# Antibody mutations at the surface of a ribonuclease 3 domain

The target is the double-stranded RNA-binding (DRBM) domain of Borreliella afzelii ribonuclease 3: DYKSLLQEYVQKKYKISPNYKLDKEIGPDHDKVFCVELYVGEKFISNGKGKSKKEAEMRAAEVALKAMED

The starting binder is an antibody Fv: VH: QVQLVQSGAEVKKPGASVKVSCKASGYTFQVRLINWMRQAPGQGLEWMGWIIPLNGKTTYADKFQGRVTFTLDTSISTAYMELSRLRSDDTAVYYCARALDPFSSQSPFDIWGQGTLVTVSS VL: DVVMTQSPLSLPVTLGQPASISCRSSQSLVHSNGIKYLHWYLQKPGQSPQLLIYEASNRLSGVPDRFSGSGSGTDFTLKISRVEAEDVGVYYCMQSLQTPFTFGQGTKLEIK

Here is the predicted structure of the unmutated complex.
Amino acid sequence: DYKSLLQEYVQKKYKISPNYKLDKEIGPDHDKVFCVELYVGEKFISNGKGKSKKEAEMRAAEVALKAMED
Amino acid sequence: QVQLVQSGAEVKKPGASVKVSCKASGYTFQVRLINWMRQAPGQGLEWMGWIIPLNGKTTYADKFQGRVTFTLDTSISTAYMELSRLRSDDTAVYYCARALDPFSSQSPFDIWGQGTLVTVSS
Amino acid sequence: DVVMTQSPLSLPVTLGQPASISCRSSQSLVHSNGIKYLHWYLQKPGQSPQLLIYEASNRLSGVPDRFSGSGSGTDFTLKISRVEAEDVGVYYCMQSLQTPFTFGQGTKLEIK
Repeated sequence: DYKSLLQEYVQKKYKISPNYKLDKEIGPDHDKVFCVELYVGEKFISNGKGKSKKEAEMRAAEVALKAMED
Repeated sequence: QVQLVQSGAEVKKPGASVKVSCKASGYTFQVRLINWMRQAPGQGLEWMGWIIPLNGKTTYADKFQGRVTFTLDTSISTAYMELSRLRSDDTAVYYCARALDPFSSQSPFDIWGQGTLVTVSS
Repeated sequence: DVVMTQSPLSLPVTLGQPASISCRSSQSLVHSNGIKYLHWYLQKPGQSPQLLIYEASNRLSGVPDRFSGSGSGTDFTLKISRVEAEDVGVYYCMQSLQTPFTFGQGTKLEIK
């Protein structure tokens, strides 16, 4: 849901979509941690970690949306 | 309660360096650009550049390229601006400010530090 | 660099009367995404600048509704419908379309 909320905001205002890039994978294949970077245009916004790329992306989006509330 | 608190006034001689700190509180430091500006006495505002706290990448205005360095200590939510080879015309109040929009490098600045007077005199 | 030119540079105003400040840029500040990268700040005597209006016409939360911004392209205006004593200071426009970000020279608003 955080990814969808972020998508809606960024597309509405900036007419582009958020872009998630895999930064690195840490640990053995059966216990891997994915590290993802979130960008809006050229700007690096946040990062996130998770046991899957999808989870890592969701956490990166969560950090970004919570920063808006500051 | 969101604020940026800068280090105190400095008096420097020509040729020296100065390092101004900018401590952030009340928000997620890593996701908002920190911009640096200066204002000479009785003059307007001049943008010096920014630093991206999340990855440390910087952009400097050409006028300051080679003399200014922005750095971070993310463990204490603090940004630094160091200006070297100081001249008398570097006498100014230096400000840090955070970007209003965490998703844009083209954002205006909604929170400014209180300013740090740097006086360069022989 | 984008040159920002403000007028007037000095603006004496009677309390309760309207005030208008012009900002002109050397090139259009309208991005292809429709955003106008022009912002207004007030620096009250002895204080740091404070953001009033962003993206030409959006009032920052907490800024009184007597402040309004308008304009597009290269010409932008800040208006104060009824000047109050607390509005005294220097007003700056700033463009953030491209680096280096640049400010106008400032307009000093004073009560006559």

Antibody residues are labelled HC (heavy chain) or LC (light chain), and unlabelled residues are the target's. Numbering is sequential along each chain. All structures and binding outcomes here are computed, not measured.

The site spans two helical stretches and a strand region. From CDR-H3, HC Phe103 sits among Leu6, Tyr9, Val40, Ile45, Ala64 and Met68. Around it, CDR-H1 meets Ala67 and Asp70, CDR-H2 lies against Phe44, and the light chain covers Lys13 through Lys15. Each mutant is compared with its parent, the best design so far.

## HC S104A and HC S105L

HC Ser104 rests against Tyr14, and HC Ser105 against Lys43. The mutant ranks worse. It yields no reliable pose, so contacts cannot explain the decline.

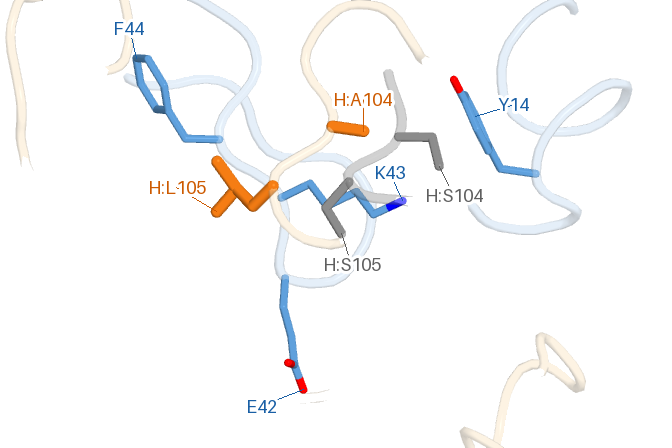
HC S104A and HC S105L near Tyr14 and Lys43, with old side chains gray, new ones orange and target residues blue. Dashes in these pictures mark polar contacts in a single prediction; the discussion ignores those that don't recur across predictions.

## HC S104A and LC Y37F

HC Ser104 contacts Tyr14, which LC Tyr37 only grazes. Computed binding goes down sharply, and the pose is uncertain. Each mutation removes a hydroxyl, so polar groups may matter near Tyr14.

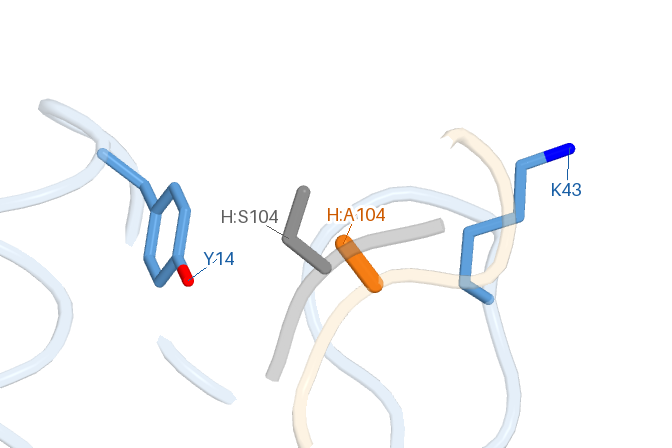
HC S104A with Tyr14 and Lys43.

## HC R98H and LC Y37L

HC Arg98 brushes Asp70, and LC Tyr37 brushes Tyr14. The calculation strongly disfavors the pair. No dependable pose emerges, but such marginal contacts suggest that either original residue might instead support the antibody's loops.

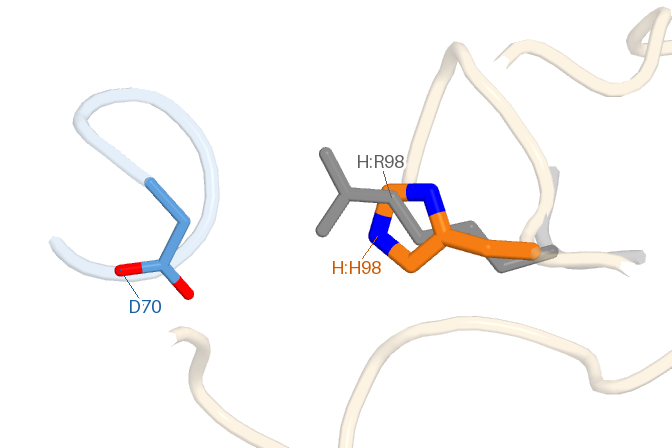
HC R98H beside Asp70.

## HC I52N and HC S105F

HC Ile52 scarcely reaches Phe44, while HC Ser105 touches Lys43. This mutant ranks far better and becomes the parent.

HC Asn52 hydrogen-bonds to the Phe44 backbone, and HC Phe105 lies against Glu42 and Lys43. Elsewhere, HC Arg32 gains a hydrogen bond to the Asp70 backbone, HC Leu54 reaches Ile45, and HC Phe103 reaches Tyr14. The amide plausibly satisfies an exposed strand backbone while the ring covers the nonpolar stems of charged side chains, though their contributions cannot be separated.

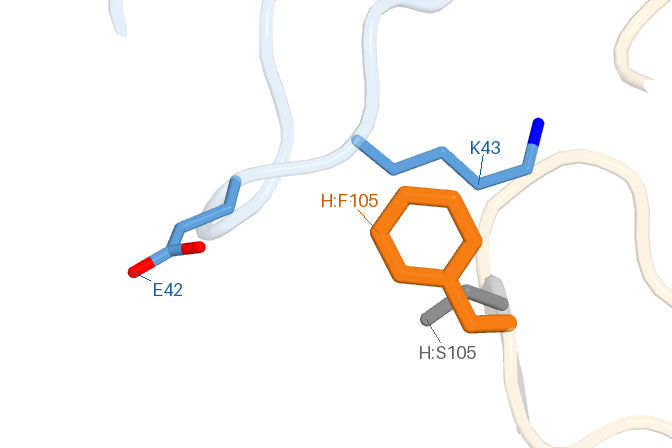
HC S105F with Glu42 and Lys43.

## HC F103L and LC E55Y

HC Phe103 fills the central hydrophobic pocket, and LC Glu55 forms a salt bridge with Lys13. The combination is predicted to be very damaging. Without a trustworthy pose, the lost charge pair and the smaller pocket residue are both possible causes.

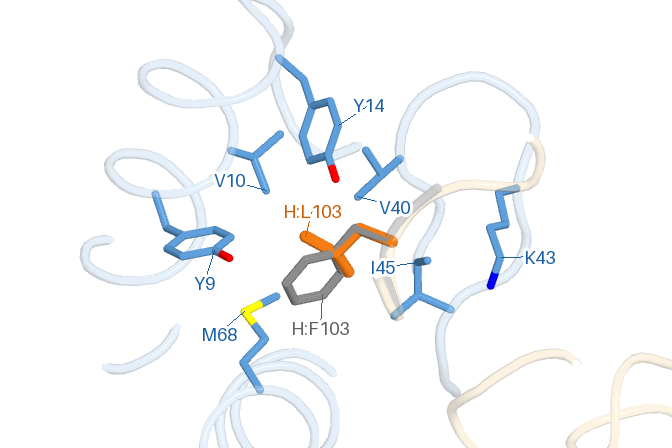
HC F103L among Tyr9, Tyr14, Val40, Ile45 and Met68.

## HC N55E and HC F103E

HC Asn55 leans on Phe44, and HC Phe103 occupies the pocket. The mutant ranks far worse and cannot be placed confidently. Burying a carboxylate among nonpolar side chains is usually costly, which may account for the drop.

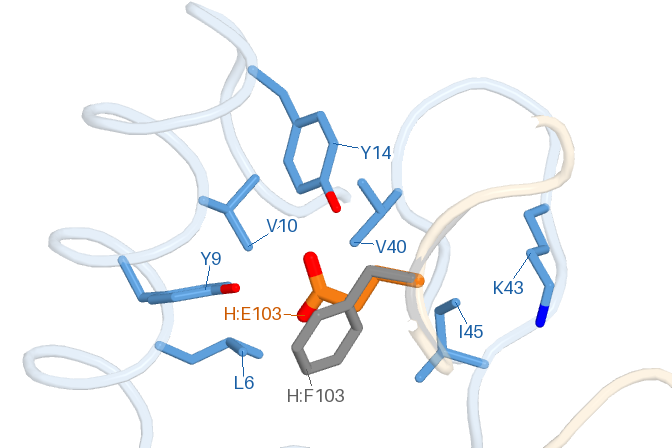
HC F103E overlaid on the parent's pose, with Leu6, Tyr9, Val40 and Ile45.

## HC P102K and HC F105K

HC Pro102 touches Ala67 and Met68, and its backbone hydrogen-bonds to Lys43. HC Phe105 covers Glu42 and Lys43. Computed binding falls steeply, leaving no convincing pose. Losing proline may loosen the loop, and added positive charge may repel Lys43.

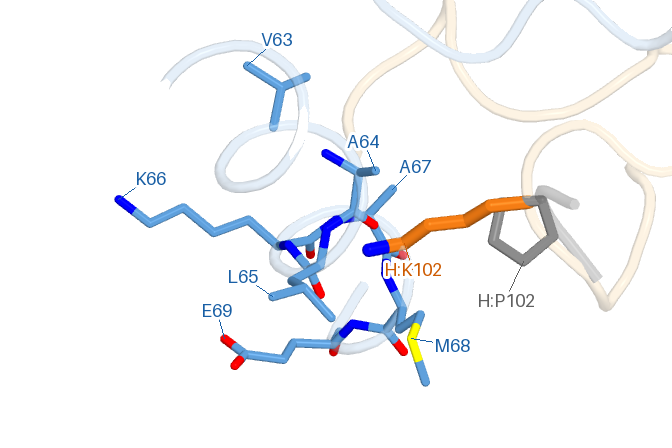
HC P102K overlaid on the parent's pose, with Ala64, Ala67 and Met68.

## HC V31I and HC R98I

HC Val31 contacts Ala67, and HC Arg98 skims Asp70. The calculation disfavors this mutant. HC Ile31 still meets Ala67, but HC Ile98 makes no lasting target contact. HC Arg32 loses its Asp70 hydrogen bond and HC Phe103 loses Val40, suggesting a small shift in seating.

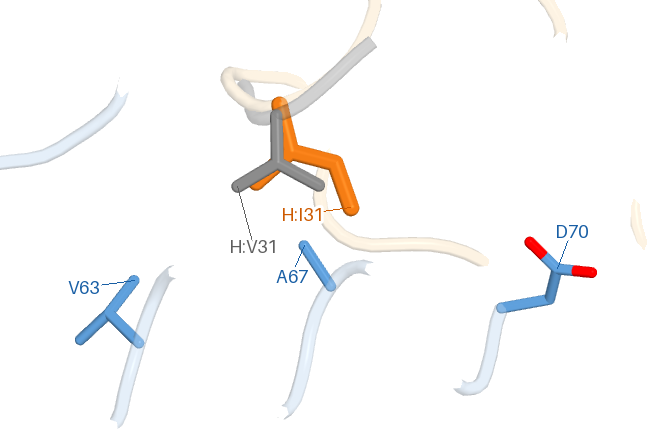
HC V31I near Val63, Ala67 and Asp70.

## HC D101F and LC E55A

Both original residues form salt bridges with Lys13, and HC Asp101 also hydrogen-bonds to Tyr14. Replacing them is predicted to be highly deleterious. The pose is unresolved, but depriving Lys13 of both acidic partners is a likely reason.

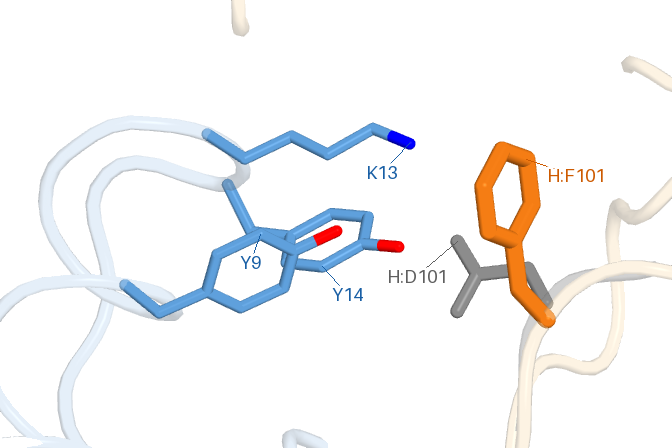
HC D101F overlaid on the parent's pose, with Tyr9, Lys13 and Tyr14.

## HC L54S and HC F105Y

HC Leu54 lies along Phe44, Ile45 and Ser46, and HC Phe105 along Glu42 and Lys43. The pair is predicted to be neutral, so the parent stays. HC Ser54 touches Phe44 and hydrogen-bonds to its backbone, perhaps offsetting lost packing. HC Tyr105 keeps the ring's contacts, suggesting that either aromatic fits.

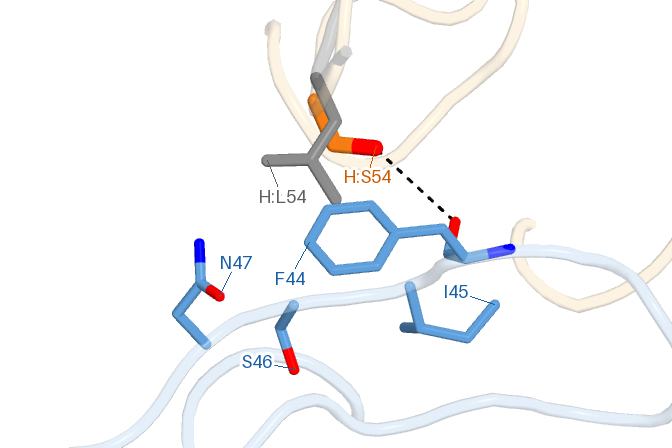
HC L54S beside Phe44, Ile45 and Ser46.

## HC Q30T and HC F103L

HC Gln30 has no persistent target contact, whereas HC Phe103 fills the pocket. Computed binding goes up, and both mutations carry forward.

HC Thr30 also stays off the target. HC Leu103 keeps Tyr9, Tyr14, Ile45 and Met68 but loses Leu6, Val40 and Ala64, and the HC Thr28 backbone loses its hydrogen bond to Asp70. These contacts do not explain the gain. Leucine's acceptability here does cast suspicion on LC E55Y in the earlier pairing.

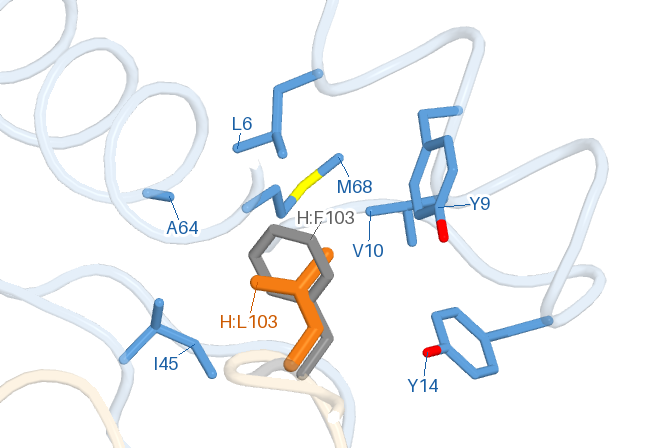
HC F103L among Leu6, Tyr9, Tyr14, Ile45 and Met68.

## HC S104N and LC N33D

Both original residues contact Tyr14, and LC Asn33 also meets Lys15. The mutant ranks far worse. Both replacements still touch Tyr14, but LC Asp33 loses Lys15 and HC Leu103 loses Tyr14. Extra bulk or charge may fit poorly around this tyrosine.

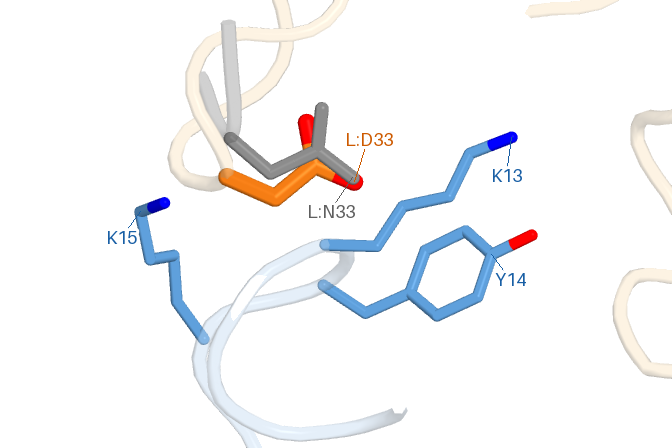
LC N33D with Lys13, Tyr14 and Lys15.

## HC L54G and HC L103F

HC Leu54 spans Phe44 through Ser46, while HC Leu103 contacts Tyr9, Tyr14, Ile45 and Met68. The change is predicted to be beneficial, making this the parent.

HC Gly54 hardly touches Phe44. The restored HC Phe103 gives up Tyr14 but adds Leu6, Val10, Val40 and Ala64, and HC Asp101 gains a hydrogen bond to Tyr9. A fuller pocket, less crowding at the strand, or both could be responsible.

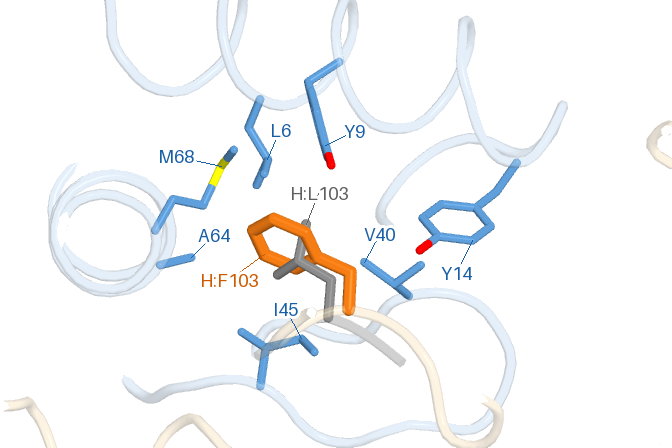
HC L103F among Leu6, Tyr9, Val40, Ile45, Ala64 and Met68.

## HC G54L and LC N33Y

HC Gly54 grazes Phe44, and LC Asn33 contacts Lys15. The calculation strongly disfavors the mutant. HC Leu54 regains its earlier contacts and LC Tyr33 keeps Lys15, but HC Asp101 loses its Tyr9 bond and HC Phe103 loses Val10. Bulk at either edge may unseat the center.

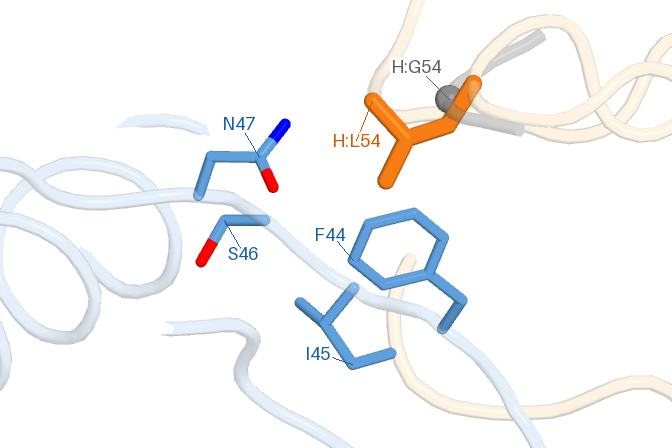
HC G54L beside Phe44, Ile45 and Ser46.

## HC N55F and HC F105E

HC Asn55 rests on Phe44, and HC Phe105 on Glu42 and Lys43. Computed binding goes down substantially. HC Phe55 retains Phe44, while HC Glu105 keeps only Lys43. Repulsion from Glu42 and loss of the ring's packing may contribute.

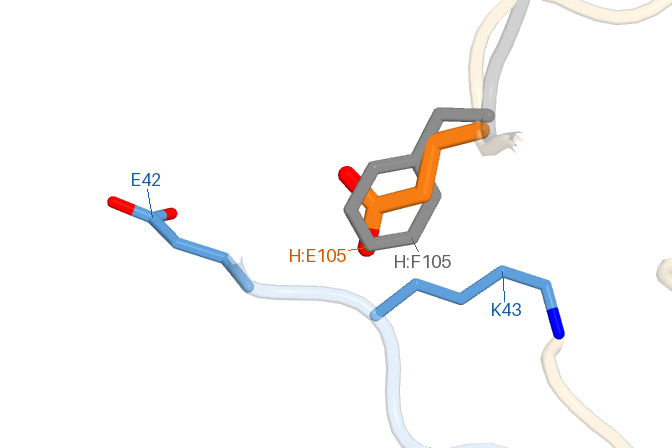
HC F105E with Glu42 and Lys43.

## HC G54S and HC F109M

HC Gly54 makes glancing contact with Phe44, and HC Phe109 has no stable target contact. The mutant ranks worse, although HC Ser54 packs against Phe44 and hydrogen-bonds to its backbone. The contacts offer no explanation; HC F109M might disturb the antibody's own packing.

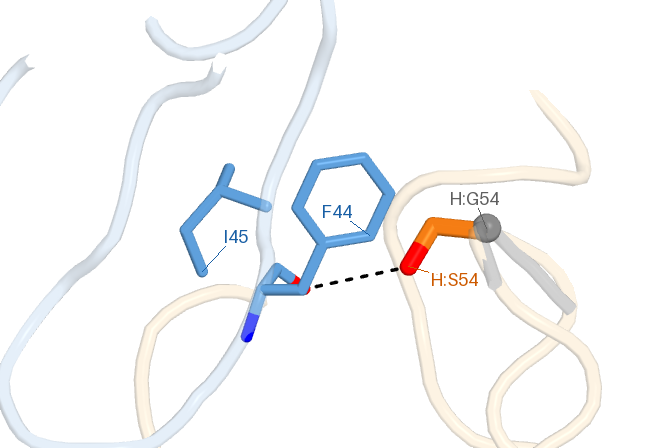
HC G54S beside Phe44 and Ile45.

## What this target wants from a binder

The best design carries HC Q30T, HC I52N, HC L54G and HC S105F, and ranks far better than the start: VH: QVQLVQSGAEVKKPGASVKVSCKASGYTFTVRLINWMRQAPGQGLEWMGWINPGNGKTTYADKFQGRVTFTLDTSISTAYMELSRLRSDDTAVYYCARALDPFSFQSPFDIWGQGTLVTVSS VL: DVVMTQSPLSLPVTLGQPASISCRSSQSLVHSNGIKYLHWYLQKPGQSPQLLIYEASNRLSGVPDRFSGSGSGTDFTLKISRVEAEDVGVYYCMQSLQTPFTFGQGTKLEIK

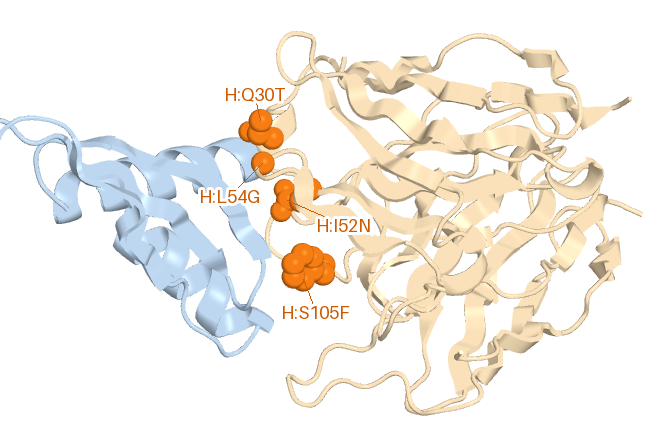
The final complex, with the target pale blue, the binder pale orange and side chains that differ from the start as orange spheres.

The predictions favor a hydrophobic anchor at HC 103, where phenylalanine fills the pocket more fully than leucine. They also favor keeping the acids HC Asp101 and LC Glu55 at Lys13, with small, neutral, polar HC Ser104 and LC Asn33 beside Tyr14 and Lys15. HC Pro102 and LC Tyr37 appear worth retaining, as do the CDR-H1 contacts with Ala67 and Asp70.

Along the strand, the favored combination is a hydrogen-bonding HC Asn52, a compact residue at HC 54, and an aromatic at HC 105 over Glu42 and Lys43.

Disfavored designs put charge at HC 102, HC 103 or HC 105, remove the partners of Lys13, or add bulk near Tyr14 and Lys15. Because the mutations come in pairs, each single-position preference remains an inference.